The target is the 8-oxo-dGTP pyrophosphatase MutT, a NUDIX-family enzyme from Actinomycetes.

Target sequence: MASSSPSSSPSSSPVSSPSLPPRVRVAAYVIRRHPSPALLVFDQPAFPEAGTQVPAGGVAPGEDPERAVLREVAEETGLTGARVVRRIAVDGRPHPETGQPRLTTYLLLEAPPEGPEEWEHRVDGDGGDAGMRFVCRFVPLPLAHPLADAQDAHLRRVDQGRAAQREAAGRGRPDEARPLS

Starting minibinder sequence: QEEEESEEEREELEELYKEEFLKAFKKKLKKLIKKLKKELKSASSKEAKKEAIKAFKKEFYRMIGKALREFN

Here is the predicted structure of the unmutated complex.
Amino acid sequence: MASSSPSSSPSSSPVSSPSLPPRVRVAAYVIRRHPSPALLVFDQPAFPEAGTQVPAGGVAPGEDPERAVLREVAEETGLTGARVVRRIAVDGRPHPETGQPRLTTYLLLEAPPEGPEEWEHRVDGDGGDAGMRFVCRFVPLPLAHPLADAQDAHLRRVDQGRAAQREAAGRGRPDEARPLS
Amino acid sequence: QEEEESEEEREELEELYKEEFLKAFKKKLKKLIKKLKKELKSASSKEAKKEAIKAFKKEFYRMIGKALREFN
Repeated sequence: MASSSPSSSPSSSPVSSPSLPPRVRVAAYVIRRHPSPALLVFDQPAFPEAGTQVPAGGVAPGEDPERAVLREVAEETGLTGARVVRRIAVDGRPHPETGQPRLTTYLLLEAPPEGPEEWEHRVDGDGGDAGMRFVCRFVPLPLAHPLADAQDAHLRRVDQGRAAQREAAGRGRPDEARPLS
Repeated sequence: QEEEESEEEREELEELYKEEFLKAFKKKLKKLIKKLKKELKSASSKEAKKEAIKAFKKEFYRMIGKALREFN
């Protein structure tokens, strides 16, 4: 009815504190190590400008990050049987297009050693990307090209975490899922 | 009961996140359209118009692809 929104207009609240907490998300570094290290990525043929990405999405109600990341990998790529190894980092970068606050936990997963190098998958589930066609592939590490949304920003921690993980295995301590210091 | 209330609170929060995201997205899209209109109005050649449209399409599709990924 009215042409102006009540509190969402230009006067939409001088927010002295955030109205909403950051959106909680996960992202997956799914690595297949045989015959050599390769990272699971995908492209969206309908939207090539979105760039090459890793599986990622929001954490559902009542879902812990490890379960969420396995769900997102399965929904977006069809890959099952991956194993969560550890958390890599918590990334506080806001959404690059809108500035909406986000907290994204990056997790390292190990893929099964066998399976196709490249395949098409229609995204399952009920998210915003449901029904989209993804072209999924394992690309050799180190990456030849950057990922969209700075998703490659924490790949260096995979190697550092592996070294720390091997040392920590004698001490029984999980590696870093913490934010950067 | 606490689990059900917690799940309802998270679902409501998710809807609020969608509303805030879409509002910000629409604002950015309006700015992009305004930029295109300005560039088309000041364009002195067909080639300048083609370049303005090409730049708009590139950014628009980038925004759409990333937006669809945000709420999966």

Every structure and every effect on binding described here is computed rather than measured.

The first mutant combines L16I, E59D, G65M and E70D. Its predicted affinity falls below that of the parent sequence, meaning the best design so far, which is kept. The mutant cannot be placed on the target with confidence, so only the old contacts offer clues. The binder's E70 forms salt bridges with the target's R23 and R102, which a shorter aspartate may struggle to reach. Its G65 lies close to the target's Q44, F47 and A50, where methionine may not fit. Neither idea is tested alone.

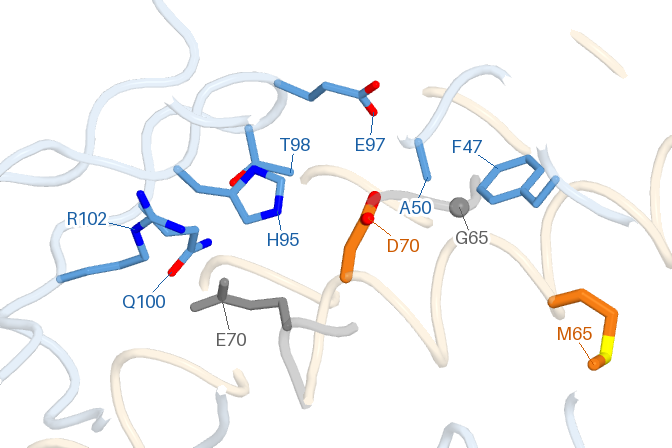
E70D and G65M near the target's F47, A50, H95 and R102, with old side chains in gray, new ones in orange and target residues in blue. Each close-up shows one of several predicted models, with close polar atoms joined by dashes; the text goes by what most predictions agree on, which may be fewer bonds.

Binding for the E3L, R10Q, L16E and Y61R mutant is predicted to be stronger, and it becomes the parent sequence. The clearest change is in the binder's second helix. Y61 simply rests against the target's F47, whereas R61 keeps that contact, hydrogen bonds to the backbone of A46 and forms a salt bridge with E49. Arginine suits such a spot because it has a greasy stem and a charged tip. In the first helix, positions 10 and 16 still touch the target's P61 and L20 respectively, and position 3 makes no lasting contact. Y61R is a plausible source of the gain, but the swaps share the credit.

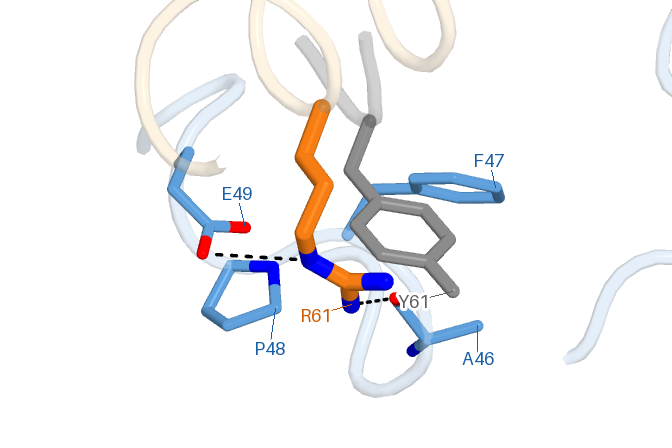
Y61R beside the target's A46, F47, P48 and E49.

With Y17E, the complex is predicted to form less readily, and the swap is dropped. The binder's Y17 lies along the target's L20, P21, P22 and R23 and hydrogen bonds to the backbone of both prolines. No reliable binding mode emerges for the mutant. Glutamate may fit poorly because it brings a charge to a largely nonpolar stretch and cannot donate hydrogen bonds to backbone carbonyls.

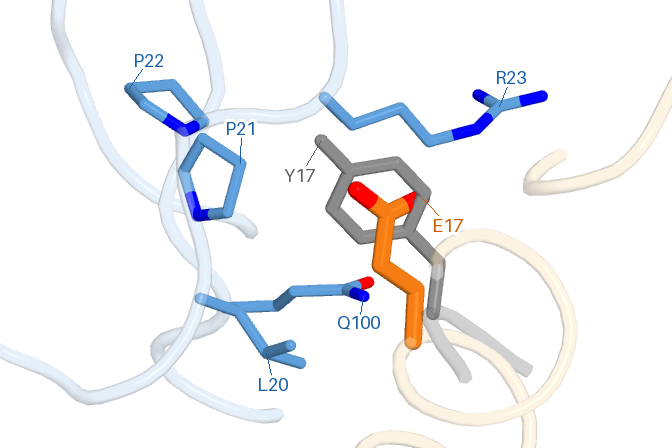
Y17E with the target's L20, P21, P22, R23 and Q100.

Next come Y17Q and A24L. Predicted affinity improves, and both swaps enter the parent sequence. Q17 preserves the hydrogen bonds to the backbone of the target's P21 and P22, while L24 extends the alanine's contact with the target's T98 to Q100 as well. The gain comes despite a lost salt bridge between the binder's E14 and the target's R23. Glutamine is shaped like glutamate but is neutral and can donate hydrogen bonds, which suggests that position 17 needs a donor more than a ring. The contribution of each swap remains unknown.

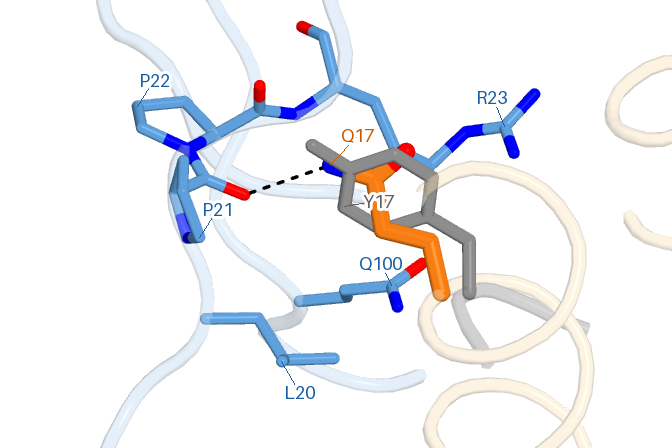
Y17Q with the target's L20, P21, P22, R23 and Q100.

Computed binding strength for E7V with R62K is about level with the parent sequence, which stays in place. V7 only grazes the target's P61, where E7 made firmer contact. K62 lies against the target's E49 and E97 without the arginine's salt bridge to E97. Keeping a positive charge near those acids may be enough.

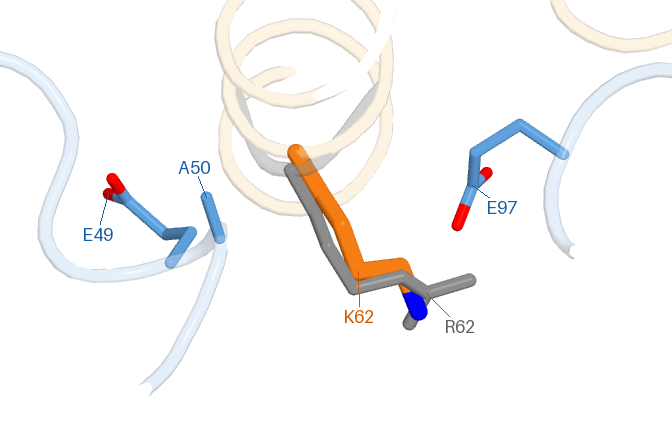
R62K near the target's E49, A50 and E97.

After Q10R, F21D, L24M and E70N, the complex is predicted to form far less readily, and none is kept. The mutant has no dependable placement. F21D puts a charge where the binder's ring covers the target's H95, T98 and Q100, and E70N removes the charge that pairs with the target's R23 and R102. Either could be costly, and the other swaps may contribute too.

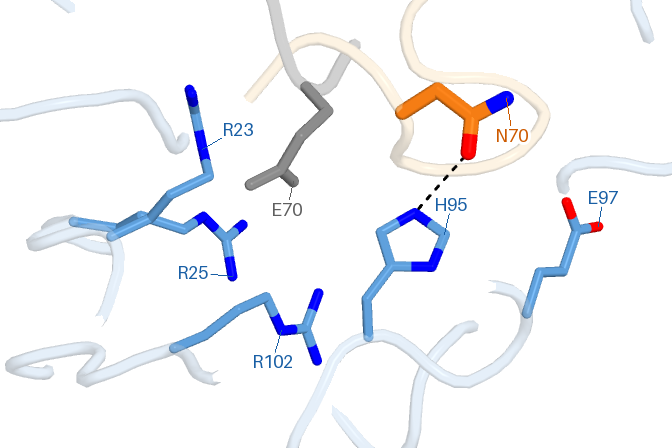
E70N among the target's R23, R25, H95, E97 and R102.

F21R is then tried alone. Predicted affinity drops sharply, so the parent sequence keeps its phenylalanine. The mutant again lacks a trustworthy position on the target, but this time a single swap is responsible. The flat, nonpolar ring probably fits against the target's H95, T98 and Q100 in a way that a flexible, charged side chain cannot.

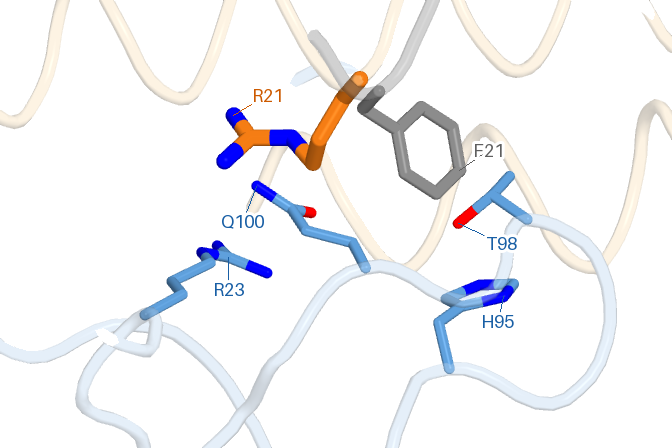
F21R with the target's R23, H95, T98 and Q100.

Modelled binding for the E20Q, L24E, R61M and F71R mutant is much weaker, and it is set aside. Its interface is too uncertain to read. Methionine at 61 cannot reproduce the salt bridge to the target's E49 or the hydrogen bond to A46, and L24E places an acid where leucine meets the target's T98 and Q100. The binder's E20 and F71 also touch the target, so the loss cannot be assigned to one swap.

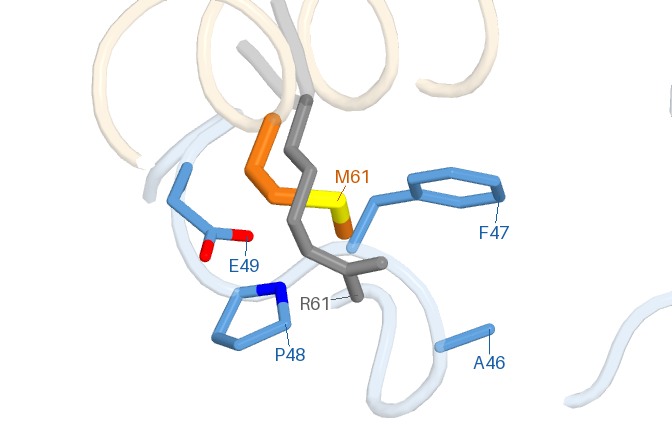
R61M laid onto the earlier design's pose, beside the target's A46, F47, P48 and E49.

With L68M, the complex is expected to form about as readily, and L68 stays. Both side chains nestle against the target's F47 and M132, and the mutant adds a backbone hydrogen bond to D129 with no clear benefit. This hydrophobic patch appears to accept either residue.

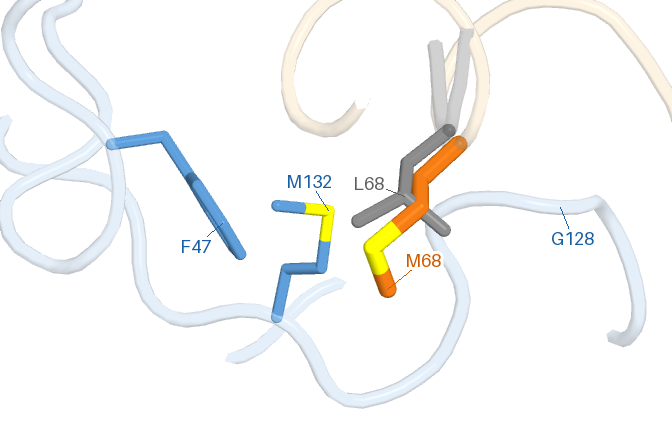
L68M near the target's F47, G128 and M132.

The next mutant carries F21N, A52I, G65I and N72P. Its predicted affinity is far lower, and the parent sequence is unchanged. No convincing complex is modelled. The ring at 21 is lost again, and a branched side chain replaces G65, whose backbone hydrogen bonds to the target's Q44. Proline also lacks the amide with which the binder's N72 can bond to the target's A56, E76 and D129. A52 has no steady contact, making it the least obvious suspect.

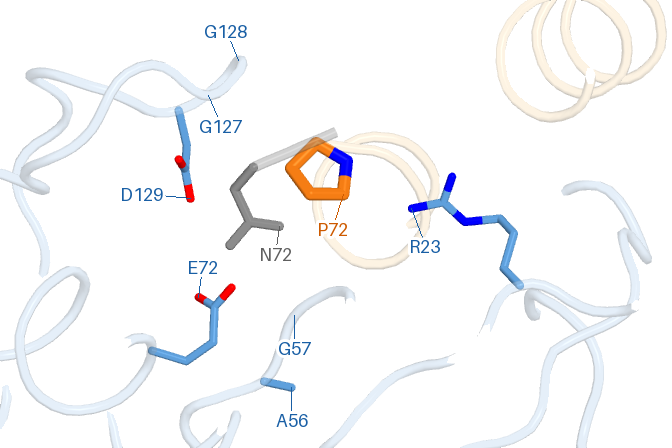
N72P laid onto the earlier design's pose, near the target's A56, G127, G128 and D129.

Predicted binding for Q10A with R62F is much weaker, and both are discarded. A10 still touches the target's P61 but loses the hydrogen bond to the backbone of G62. F62 sits against the target's E49 and E97 with no charge to offer them. Since lysine was tolerated at 62, the missing positive charge is a reasonable explanation, although Q10A could share the blame.

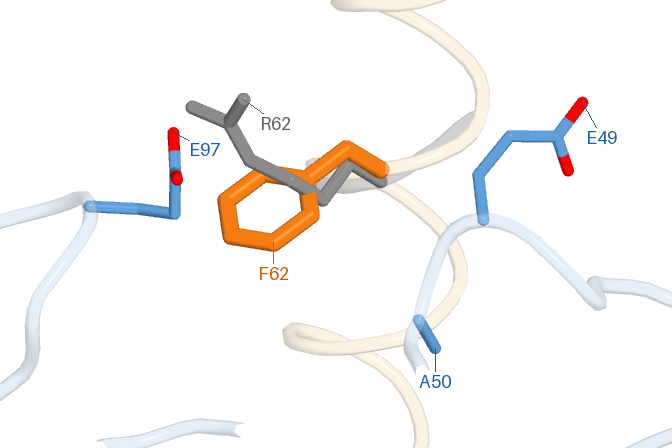
R62F near the target's E49, A50 and E97.

With E7D, the complex is predicted to form about as readily as before, so E7 is retained. Both acids touch the target's P61. Together with the earlier valine, this suggests that position 7 is undemanding.

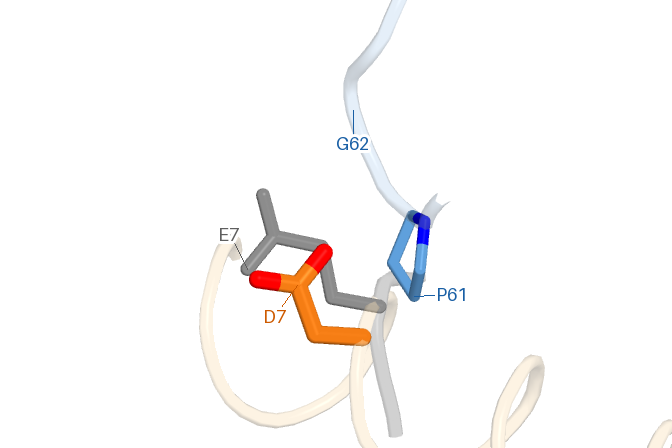
E7D beside the target's P61 and G62.

K66N follows. Predicted affinity improves, and the swap joins the parent sequence. The lysine touches the target's A50 and forms a salt bridge with E97, while asparagine hydrogen bonds to both Q53 and E97. The binder's R69 also loses its salt bridge to the target's D129. A compact amide linking these target side chains seems to be worth more than the lysine's charge, perhaps because the binder's K28 and R62 already pair with E97.

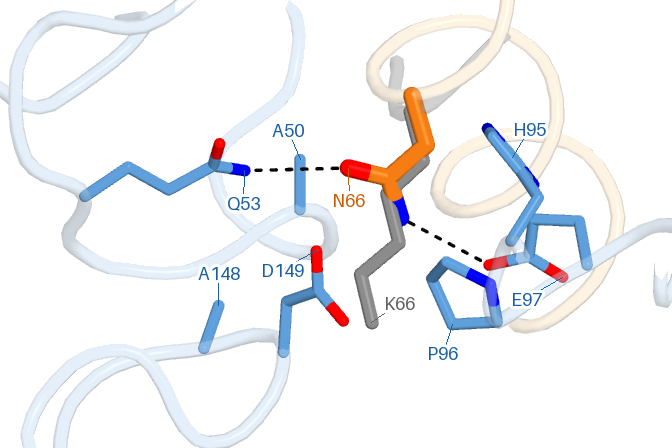
K66N with the target's A50, Q53, H95, P96 and E97.

Computed binding for M63A is stronger, and this swap is carried forward too. Alanine still touches the target's E97, as methionine did. Elsewhere, the binder's R61 regains a contact with the target's F47, and its K28 loses a hydrogen bond to the backbone of E97. A smaller side chain may let the helix settle better, but the contacts do not clearly explain the gain.

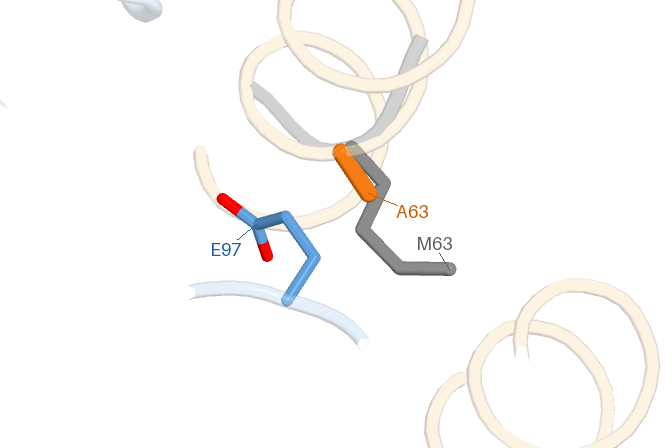
M63A beside the target's E97.

After E14D, E20S, R62E and R69I, the complex is predicted to form much less readily, and the mutant is dropped. Its placement is unreliable, but the old contacts point to likely causes. R62E puts an acid next to the target's E49 and E97. R69I removes a side chain that reaches the target's F42, hydrogen bonds to Q53 and the backbone of V54, and forms a salt bridge with E76. The first-helix swaps disturb lighter contacts, though no effect is isolated.

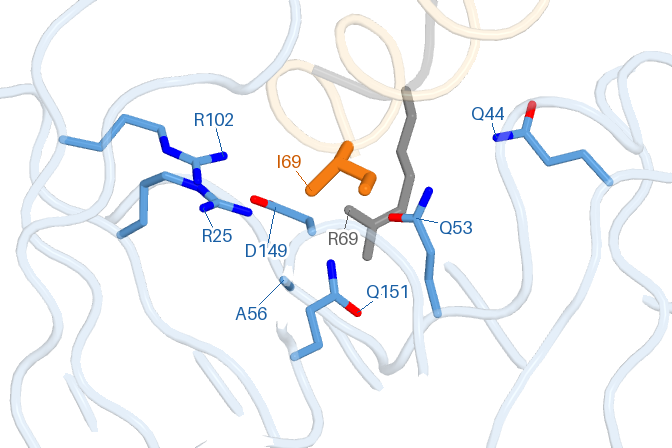
R69I laid onto the earlier design's pose, near the target's R25, Q44, Q53 and A56.

K28E is tested by itself. Predicted affinity worsens, so the lysine stays. K28 forms a salt bridge with the target's E97, whereas E28 hardly reaches E97 or T98. The reversal probably trades attraction for repulsion.

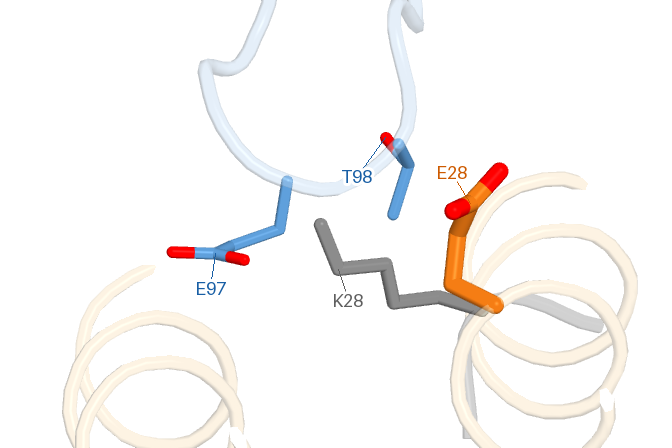
K28E near the target's E97 and T98.

Modelled binding for I33K is about level with the parent sequence, and the swap is not adopted. Neither side chain makes lasting contact with the target, which fits the lack of effect.

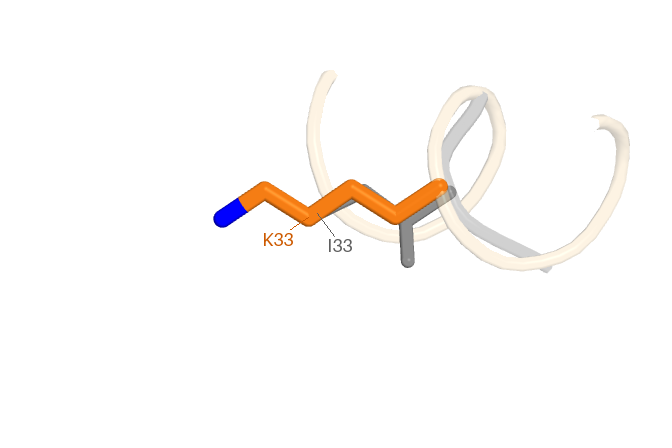
I33K, with no target residue close enough to be drawn.

The best design overall is the one reached with M63A, carrying E3L, R10Q, L16E, Y17Q, A24L, Y61R, M63A and K66N. Its interface is modelled with confidence, and it is predicted to bind far better than the starting design.

Final sequence: QELEESEEEQEELEEEQKEEFLKLFKKKLKKLIKKLKKELKSASSKEAKKEAIKAFKKEFRRAIGNALREFN

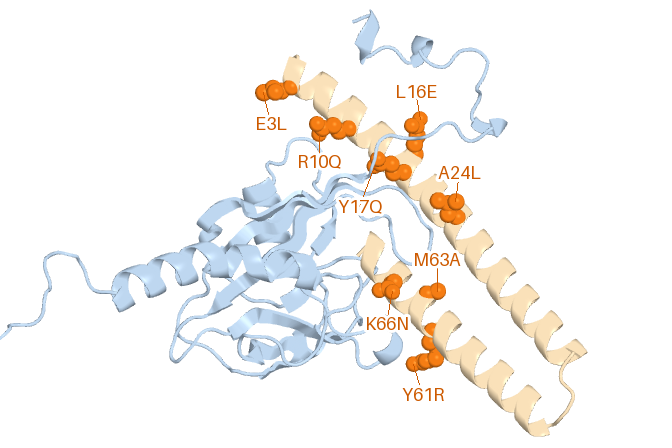
The whole final complex, with the target in pale blue, the binder in pale orange and side chains that differ from the start as orange spheres.

On the binder's first helix, the predictions favor phenylalanine at 21 against the target's H95, T98 and Q100, with leucine at 24 alongside. They also favor a neutral hydrogen-bond donor at 17 for the backbone of the target's P21 and P22. Around the target's acidic E49 and E97, they favor positive side chains at binder positions 28, 61 and 62, asparagine at 66 and a small residue at 63. The target's F47 and M132 take leucine or methionine at 68.

The best design also retains G65, R69 for the target's Q53 and E76, E70 for its R23, and N72 near its D129, although these were only ever changed in groups. Binder positions 7 and 33 look tolerant. The predictions argue against losing the ring at 21, placing an acid at 17 or 28 and, less certainly, removing the positive charge at 62 or adding bulk at 65.